# Mutating a nanobody against an ArsR family regulator

The target was an ArsR family transcriptional regulator from Actinomycetes.

Target sequence: MGHRAEPEHTDPADVPIQTALAALADPVRLQLVRELASADDWERACGTFNVPVGKAGLSHHFAVLRTAGLLEQRDKGPKRVNRLRRPEFEARFPGLLSLVLRDA

Starting nanobody, numbered sequentially along the chain: EVQLVESGGGLVQPGGSLRLSCAASGRTLSLYYMGWFRQAPGQEREFVALILWKGSSTDYSDSAKGRFTISRDNAKNTVYLQMNSLKPEDTGVYFCAAVTVSRDAKFYWGQGTQVTVSS

Predicted complex (target, then binder):
């Protein structure tokens, strides 16, 4: 466990619209996205989110968000930090993220 | 499981109007989004309009803004797309779409209805 694999990411330009819509249709993922949207890039580590799921469930939600082109993760020492890929996602799906966040 | 049935497509002259309907049936209490997408031959499906099933929020593609209006009738589990000022580039198969609330969210497509805008 001293060496962990880098997370896999999907380029937002390659994301099908159905994948994006499904990723944004879950209360936990919407909360994650909302918290990321209100933070600076790379400010939030994985354990800092206020969501009602355990570590395995959170890992699943992160994977869904990465596959949808919404989330970028990187390792910073012992922590894994997060960025909402808002510019890239908005370029791929204009208005979609704003719509979802507006009803939060 | 949700099933979607589109209707209202057809042939129309430029500048004309069409109203598409999509009726949802099955486990509709879990509906979260409904919307419209379209696909021209050789192209990917493109977003046209989206409506949250609860609340009043809507969104449109740049090409649809000002010309198309999405609306819904919750009593009939039906979403509508009013298309005005139609152009030849609006030609394509229009798909109704729905997304349900779940941990792994389910996405449903209708079979599509053809819209052809030509002289």
């Amino acid at each position: 466990m001293g060496h962990r694999a880098e997370p896999e990411h999907t380029d937002p330009a390659d994301v099908p619209i159905q994948t994006a819509l499904a990723a944004l249709a879950d209360p936990v993922r919407l909360q994650l996205v909302r918290e990321l949207a209100s933070a600076d890039d790379w400010e939030r580590a994985c354990g800092t989110f206020n969501v009602p799921v355990g570590k395995a469930g959170l890992s699943h939600h992160f994977a869904v968000l990465r596959t949808a082109g919404l989330l970028e993760q990187r390792d910073k020492g012992p922590k894994r930090v997060n960025r909402l890929r808002r510019p890239e996602f908005e370029a791929r799906f204009p208005g979609l993220l704003s719509l979802v966040l507006r009803d939060a | 499981e949700v099933q979607l049935v589109e209707s209202g497509g057809g042939l129309v002259q430029p500048g004309g109007s069409l109203r598409l309907s999509c009726a949802a049936s099955g486990r509709t209490l879990s509906l979260y989004y409904m919307g419209w997408f379209r696909q021209a031959p050789g192209q990917e499906r493109e977003f046209v309009a989206l409506i949250l099933w609860k609340g009043s929020s809507t969104d449109y593609s740049d090409s649809a803004k000002g010309r198309f209006t999405i609306s819904r009738d919750n009593a009939k589990n039906t979403v509508y797309l009013q298309m005005n000022s139609l152009k030849p580039e609006d030609t394509g198969v229009y798909f109704c779409a729905a997304v349900t609330v779940s941990r792994d969210a389910k996405f449903y497509w209708g079979q599509g209805t053809q819209v052809t805008v030509s002289s």

All structures and binding outcomes described here were computed, and none was measured.

## 1. L52I, V99L, S102A

The first mutant combined L52I in the binder's CDR2 loop with V99L and S102A in CDR3. The starting design had no dependable placement on the target, so the original residues had no assignable contacts. The mutant ranked lower than the start. Its placement was also uncertain, leaving no structural explanation.

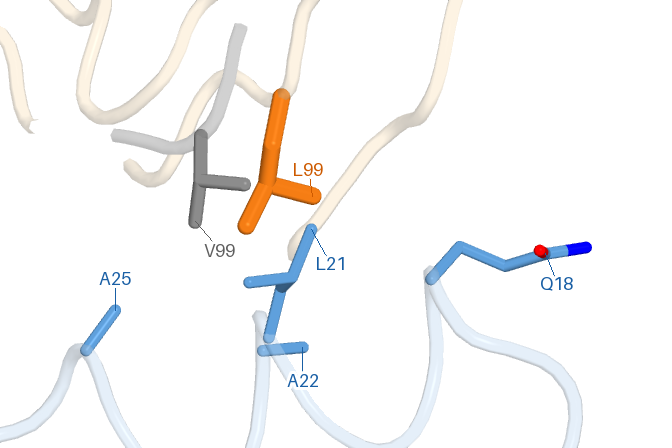
V99L is shown with the old side chain in gray, the new one in orange, and target Gln18, Leu21, Ala22 and Ala25 in blue. In every panel, a dashed line is a polar contact in that particular model; only those that persist from model to model count as bonds in the text.

## 2. S57I, V99A, F107W

S57I in CDR2 came with V99A and F107W in CDR3, again at positions without known partners. This combination scored below the starting design. Larger hydrophobic groups at 57 and 107, alongside a smaller one at 99, did not settle the binder on a site.

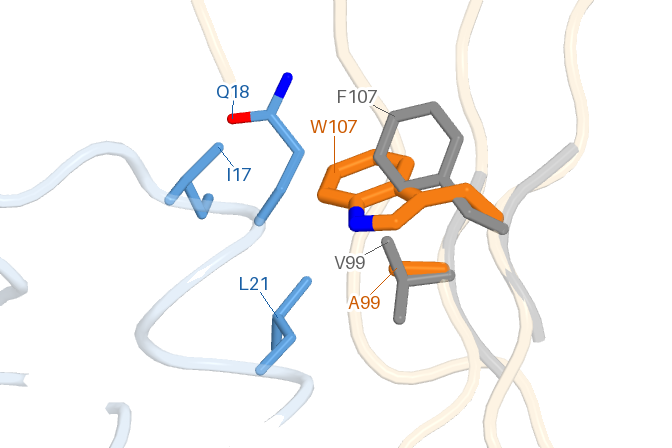
F107W and V99A appear with target Ile17, Gln18 and Leu21, with the old binder laid onto the new pose.

## 3. T58K, D59T, F107K

T58K and D59T in CDR2 and F107K in CDR3 added two positive charges and removed a negative one, all at positions with undefined contacts. The result was a poorer predicted binder than the start. No reliable complex emerged, so the effect of charge could not be interpreted.

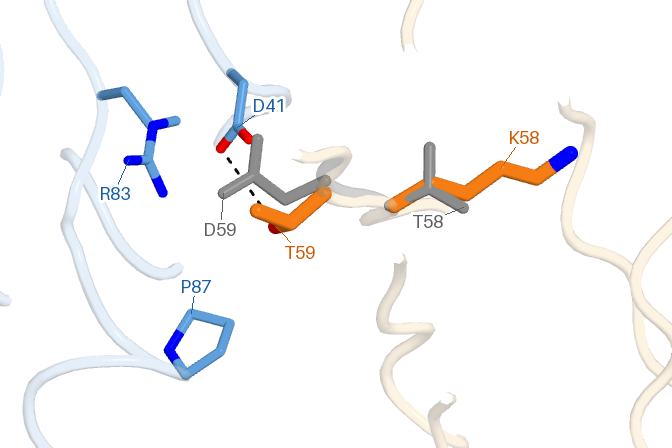
D59T and T58K appear with target Asp41, Arg83 and Pro87, with the old binder superimposed on the new pose.

## 4. Y32V, S57K, F107Q

Each loop received one mutation: Y32V in CDR1, S57K in CDR2 and F107Q in CDR3. What the old residues touched was unknown. The mutant ranked lower, and the starting design remained the current lead. The binder's position was still too uncertain to suggest why.

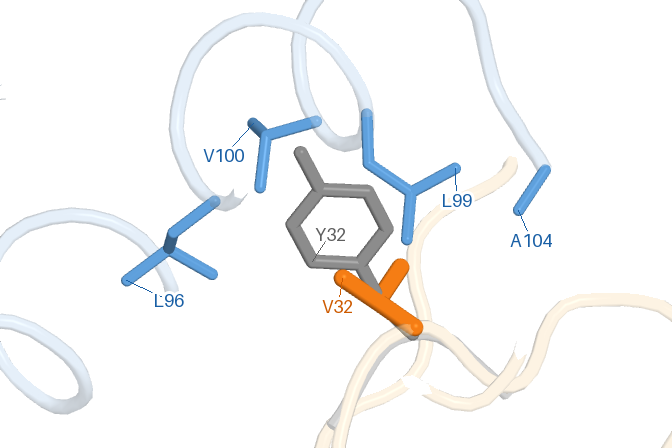
Y32V appears with target Leu96, Leu99, Val100 and Ala104, with the old binder laid onto the new pose.

## 5. Y32F, S57G, V101R

Y32F removed a hydroxyl in CDR1, S57G removed a side chain in CDR2, and V101R added a positive charge in CDR3. None of the old residues had established partners. The mutant scored above the start and became the current lead, carrying all three mutations forward.

A well-defined complex now appeared. Binder Phe32 rested against target Ala25 and Leu30, the Gly57 backbone hydrogen-bonded to target Asp103, and Arg101 grazed target Ala25. Phenylalanine plausibly suited that nonpolar patch because it had no hydroxyl to bury, although no single mutation could be credited.

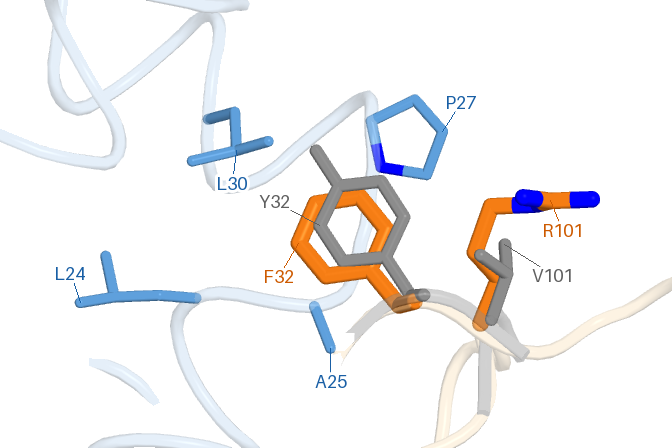
Y32F and V101R are shown with target Leu24, Ala25, Pro27 and Leu30.

## 6. K54S, G55S, R103P

K54S and G55S changed CDR2, and R103P changed CDR3. In the current lead, Lys54 had no lasting contact, Gly55 brushed target Asp103, and the Arg103 backbone hydrogen-bonded to target Arg29. The mutant ranked lower. It no longer had a dependable placement, so the loss could not be traced to a particular contact.

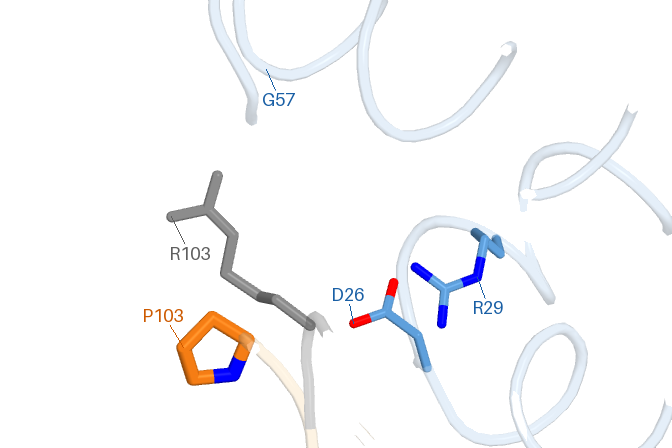
R103P is shown with target Asp26, Arg29 and Gly57.

## 7. L29S, R103P

Here R103P was paired with L29S in CDR1. Binder Leu29 had no persistent partner on the target, while Arg103 made its backbone bond to target Arg29. This pair scored below the current lead. Neither Ser29 nor Pro103 kept contact with the target. Losing the bond may have mattered, as may an indirect effect of Ser29 on the shape of CDR1.

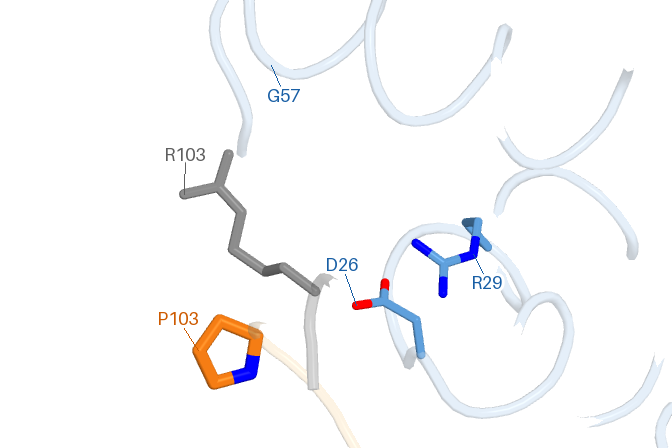
Target Asp26, Arg29 and Gly57 are drawn with R103P.

## 8. Y33R, L50R, S56T

Y33R in CDR1 accompanied L50R and S56T in CDR2. Binder Tyr33 had lain against target Leu21 and Val100 and hydrogen-bonded to the backbone of target Leu24. Leu50 also met target Leu21, and Ser56 lightly touched target Asp103.

The mutant was a far poorer predicted binder than the current lead, and its position on the target became uncertain. Two arginines facing a hydrophobic patch were a likely cause, since taking charged groups out of water is costly.

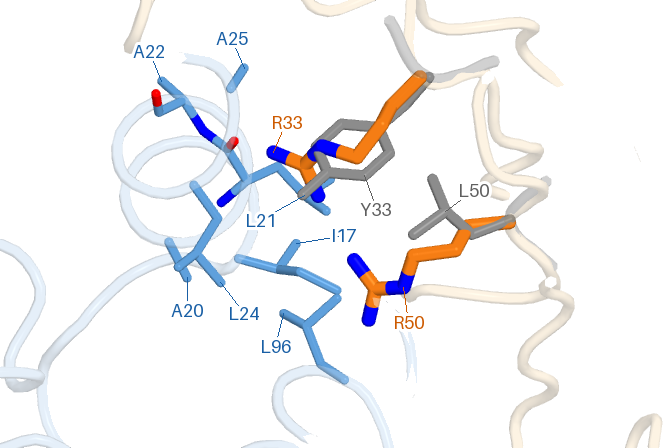
Y33R and L50R appear with target Ile17, Leu21, Leu24 and Leu96, with the mutant laid onto the earlier design's pose.

## 9. Y33M, R101L, S102W

Y33M replaced the CDR1 ring that contacted target Leu21, Leu24 and Val100. In CDR3, R101L and S102W replaced residues that skimmed target Ala25, with Ser102 also reaching target Asp26 and Arg29. This mutant ranked far lower than the current lead. Without a reliable complex, lost tyrosine contacts and crowding by tryptophan were only possible explanations.

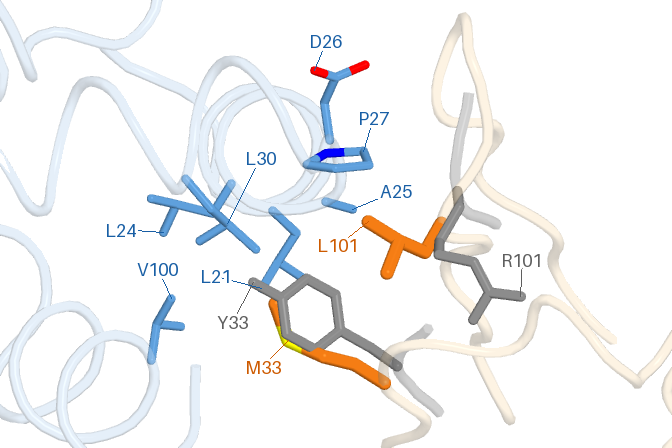
Y33M and R101L are shown with target Leu21, Leu24, Ala25, Pro27 and Val100.

## 10. L52F, D59S, S102T

L52F and D59S in CDR2 were combined with S102T in CDR3. Binder Leu52 had packed against target Leu99 and Asp103. Asp59 had skirted target Pro94, Gly95, Leu96 and Leu99, and Ser102 had made its light contacts around target Ala25.

The mutant scored far below the current lead and could not be placed reliably. A rigid ring may have fitted badly in leucine's space, but the other mutations could also have been responsible.

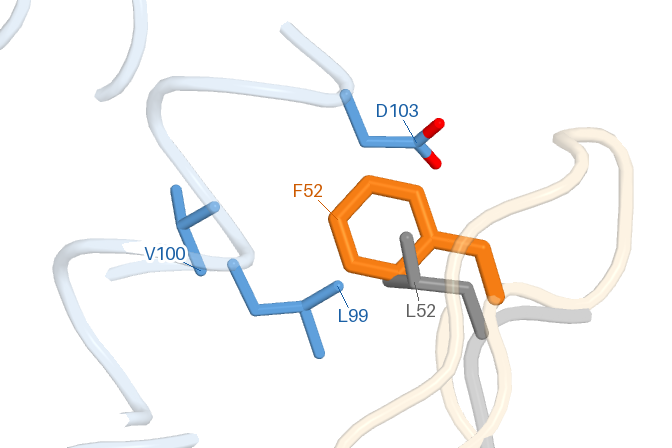
L52F is shown with target Leu99, Val100 and Asp103.

## 11. Y33I, R103P, A105G

Y33I in CDR1 came with R103P and A105G in CDR3. Binder Tyr33 had engaged target Leu21, Leu24 and Val100, Arg103 had bonded to target Arg29, and Ala105 had rested on target Ala22. The mutant ranked higher, and all three mutations passed into the current lead.

Ile33 packed against target Ala25. Pro103 kept the backbone bond to target Arg29 and met target His61, while Gly105 only grazed target Ala22 and Arg29. Binder Phe37, Leu52 and Trp53 gained packing against target Gln18, Val100 and Leu30, respectively, although Phe32 lost its own. The benefit seemed to come from a redistribution of contacts. R103P had appeared in two lower-ranking mutants, so it either depended on its companions or was outweighed by them.

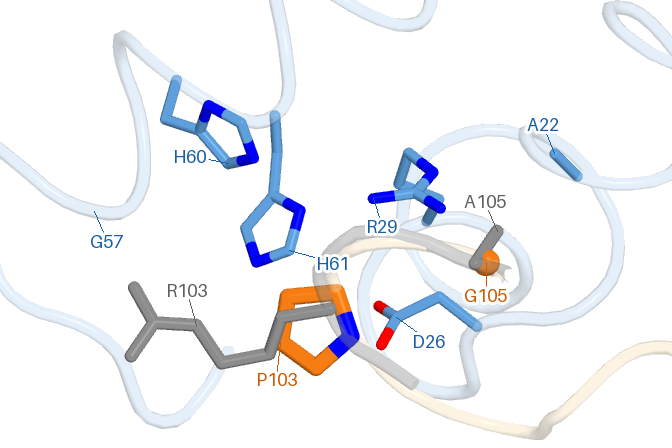
R103P and A105G are shown with target Ala22, Asp26, Arg29 and His61.

## 12. G57M, D59N

G57M and D59N altered two lightly engaged CDR2 residues. Gly57 had brushed target Leu99 and Asp103, and Asp59 had brushed target Pro94, Leu96 and Leu99. The pair scored far below the current lead.

Met57 packed against target Leu99 and Arg102, Asn59 bonded to the backbone of target Gly95, and Arg101 gained a salt bridge to target Asp103. However, the binder shifted, and its Ile33, Phe37 and Leu52 lost packing against target Ala25, Gln18 and Val100, respectively. The local gains apparently cost the wider fit.

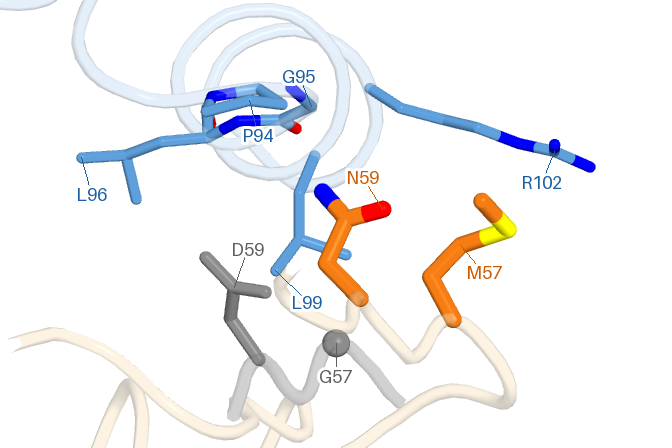
D59N and G57M are shown with target Pro94, Gly95, Leu96, Leu99 and Arg102.

## 13. K54F, G57S

In CDR2, K54F replaced a lysine that grazed target Asp103 and Ala104, and G57S restored serine beside target Leu99 and Asp103. A far poorer predicted binder than the current lead resulted.

Ser57 met target Leu99 and hydrogen-bonded to target Arg102 and Asp103, while Phe54 hardly reached the target. Binder Phe32 regained target Ala25, but Ile33, Phe37 and Leu50 lost packing against target Ala25, Gln18 and Leu21. Together with mutant 12, this suggested that even a small side chain at 57 could disturb distant contacts.

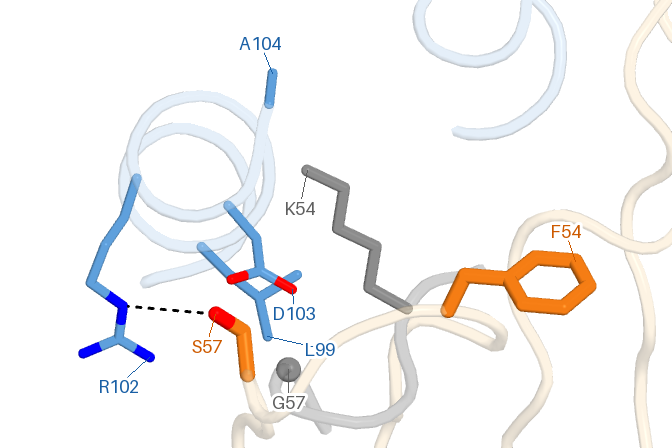
G57S and K54F are shown with target Leu99, Arg102, Asp103 and Ala104.

## 14. G55S, T100V

G55S added a hydroxyl-bearing side chain at a CDR2 position with no lasting contact. T100V removed a hydroxyl from a CDR3 residue that lightly touched target Ala25. The mutant was a better predicted binder and became the current lead, keeping both mutations.

Ser55 sat against target Asp103 and hydrogen-bonded to it through both backbone and side chain. Binder Val100 still only grazed target Ala25. Phe32 gained packing against target Leu24, Ala25 and Val100, while Ile33, Trp53 and Ser56 gave up interactions with target Ala25, Leu30 and Asp103, respectively. Serine's short hydrogen-bond donor plausibly suited the carboxylate, although G55S was never tested alone and had also been part of the lower-ranking mutant 6.

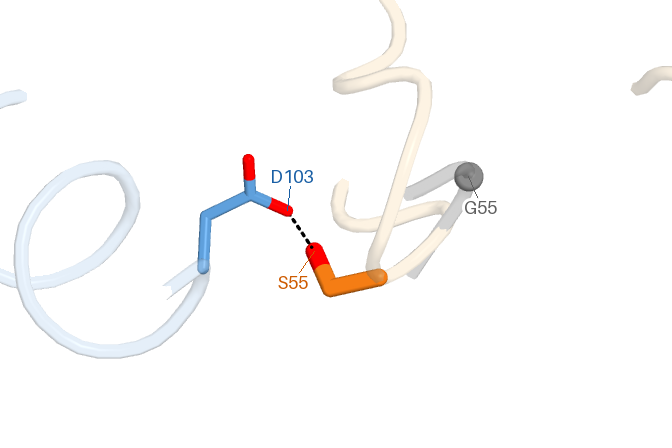
G55S is shown with target Asp103.

## 15. L52R, G57K

L52R and G57K put two positive charges into CDR2. Leu52 had packed against target Leu99, Val100 and Asp103, and Gly57 had just reached target Leu99. The mutant ranked far lower than the current lead.

Arg52 bonded to the backbones of target Val100 and Asp103 but no longer packed against that valine. Lys57 lay against target Leu99 and Arg102, bringing like charges together. Binder Phe37 lost target Gln18, and the salt bridge that Arg101 made to target Asp103 in the current lead disappeared. Repulsion and these losses probably outweighed the new bonds.

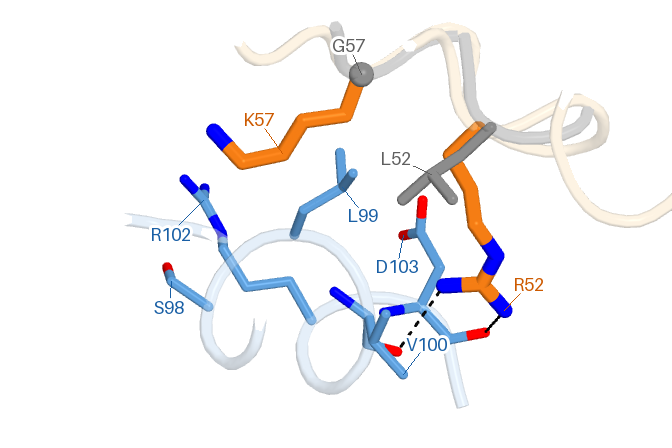
L52R and G57K are shown with target Leu99, Val100, Arg102 and Asp103.

## 16. F32M, S55R, D59Q

F32M replaced the CDR1 ring lying on target Leu24, Ala25 and Val100. In CDR2, S55R replaced the serine bonded to target Asp103, and D59Q altered a light contact with target Pro94, Leu96 and Leu99. Together they scored far below the current lead.

Met32 retained only target Ala25, while Arg55 and Gln59 bonded to the target backbone at Asp103 and Pro94. CDR3 gained some packing, but Phe37 lost target Gln18, Leu52 lost target Val100, and the Arg101 salt bridge broke. Methionine seemed to cover the nonpolar patch less fully than the ring, though its share of the loss was uncertain.

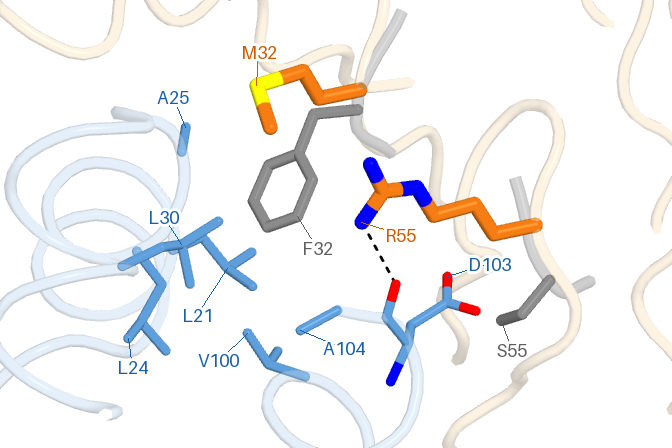
F32M and S55R are shown with target Leu24, Ala25, Val100 and Asp103.

## 17. I33V, L52H, D59W

I33V shortened the CDR1 residue resting on target Leu21. In CDR2, L52H replaced the leucine against target Leu99, Val100 and Asp103, and D59W enlarged the residue skirting target Pro94, Leu96 and Leu99. This was a far poorer predicted binder than the current lead.

Val33 scarcely reached target Leu21, and Trp59 lay against target Gly95 and Leu96. His52 lost target Val100 and hydrogen-bonded to target Asp103, while Ser55 lost its backbone bond to that aspartate. Thinner hydrophobic packing at both 33 and 52 was a plausible cause.

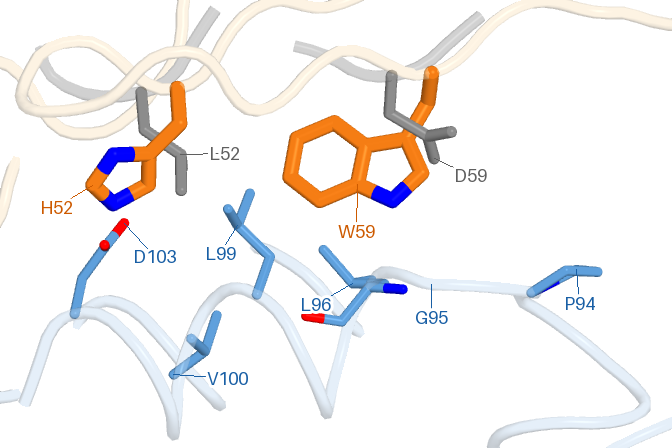
D59W and L52H are shown with target Gly95, Leu96, Leu99, Val100 and Asp103.

## 18. I33Y, S102G

I33Y restored tyrosine in CDR1, where isoleucine met target Leu21. S102G removed a CDR3 side chain at a position that brushed target Ala25, Asp26 and Arg29. The mutant ranked lower than the current lead.

Tyr33 packed against target Leu21 and bonded to its backbone, and Gly102 made a backbone-to-backbone hydrogen bond with target Ala25. These contacts did not explain the decline.

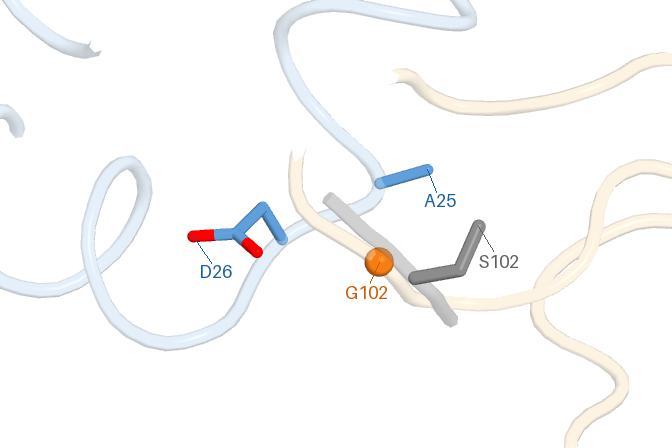
S102G is shown with target Ala25 and Asp26.

## 19. F32Y, R101V, G105A

F32Y in CDR1 and R101V and G105A in CDR3 restored three starting residues. Phe32 had covered target Leu24, Ala25 and Val100, Arg101 had paired with target Asp103, and Gly105 had grazed target Ala22 and Ala25. The mutant scored far below the current lead.

Tyr32 bonded to the backbone of target Leu24 but lost target Val100. Val101 met target Pro27 and could form no salt bridge, and Ala105 rested on target Ala22. Binder Val99 and Ser102 gained contacts, while Phe37 lost target Gln18. The additions apparently did not repay the lost charge pair and aromatic packing.

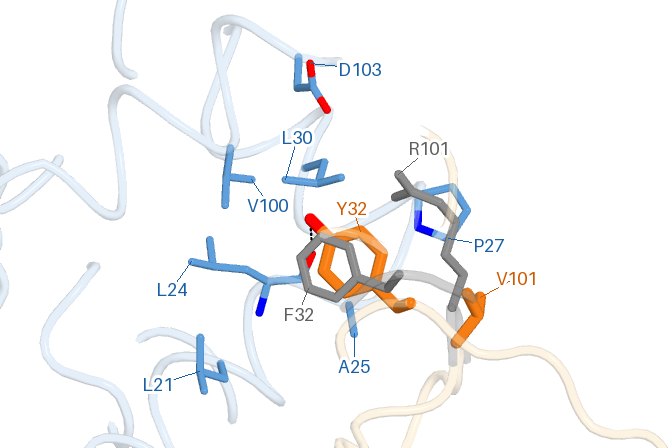
F32Y and R101V are shown with target Leu24, Ala25, Pro27, Val100 and Asp103.

## The final design

Mutant 14 was the best overall and ranked far higher than the start, with a confidently predicted interface. It carried Y32F, Y33I, G55S, S57G, T100V, V101R, R103P and A105G.

Final sequence: EVQLVESGGGLVQPGGSLRLSCAASGRTLSLFIMGWFRQAPGQEREFVALILWKSSGTDYSDSAKGRFTISRDNAKNTVYLQMNSLKPEDTGVYFCAAVVRSPDGKFYWGQGTQVTVSS

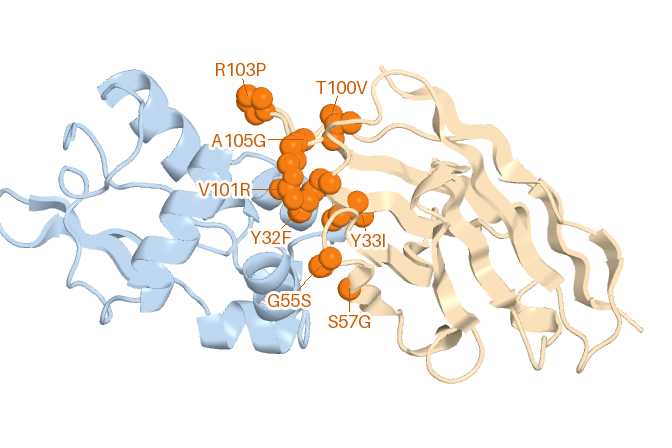
The whole complex is shown with the target in pale blue, the binder in pale orange, and side chains that differ from the start as orange spheres.

## What the predictions favored

The predictions favored nonpolar coverage of two helical stretches of the target. Binder Phe32 bridged them at target Leu24, Ala25 and Val100. Aliphatic Ile33 and Leu50 met target Leu21, and Leu52 met target Leu99 and Val100. Aromatic rings completed the surface: framework Phe37 and Phe47 against target Ile17, Phe37 also against target Gln18, and Phe107 against target Gln18 and Leu21.

Beside this patch, target Asp103 was best served by a small hydrogen-bond donor, binder Ser55, and a positive partner, Arg101. Binder Lys54 bonded to the backbone of target Ala104, and the Pro103 backbone bonded to target Arg29. Glycine was preferred at binder position 57.

The predictions disfavored charges facing target Leu21, a positive charge beside target Arg102, and every tested replacement of binder Leu52 or Asp59, although the aspartate's light contacts did not reveal why. Because mutations always came in groups, these preferences remained inferences. Across them, extra hydrogen bonds repeatedly failed to improve predicted binding when they came with lost packing, particularly that of binder Phe37 against target Gln18.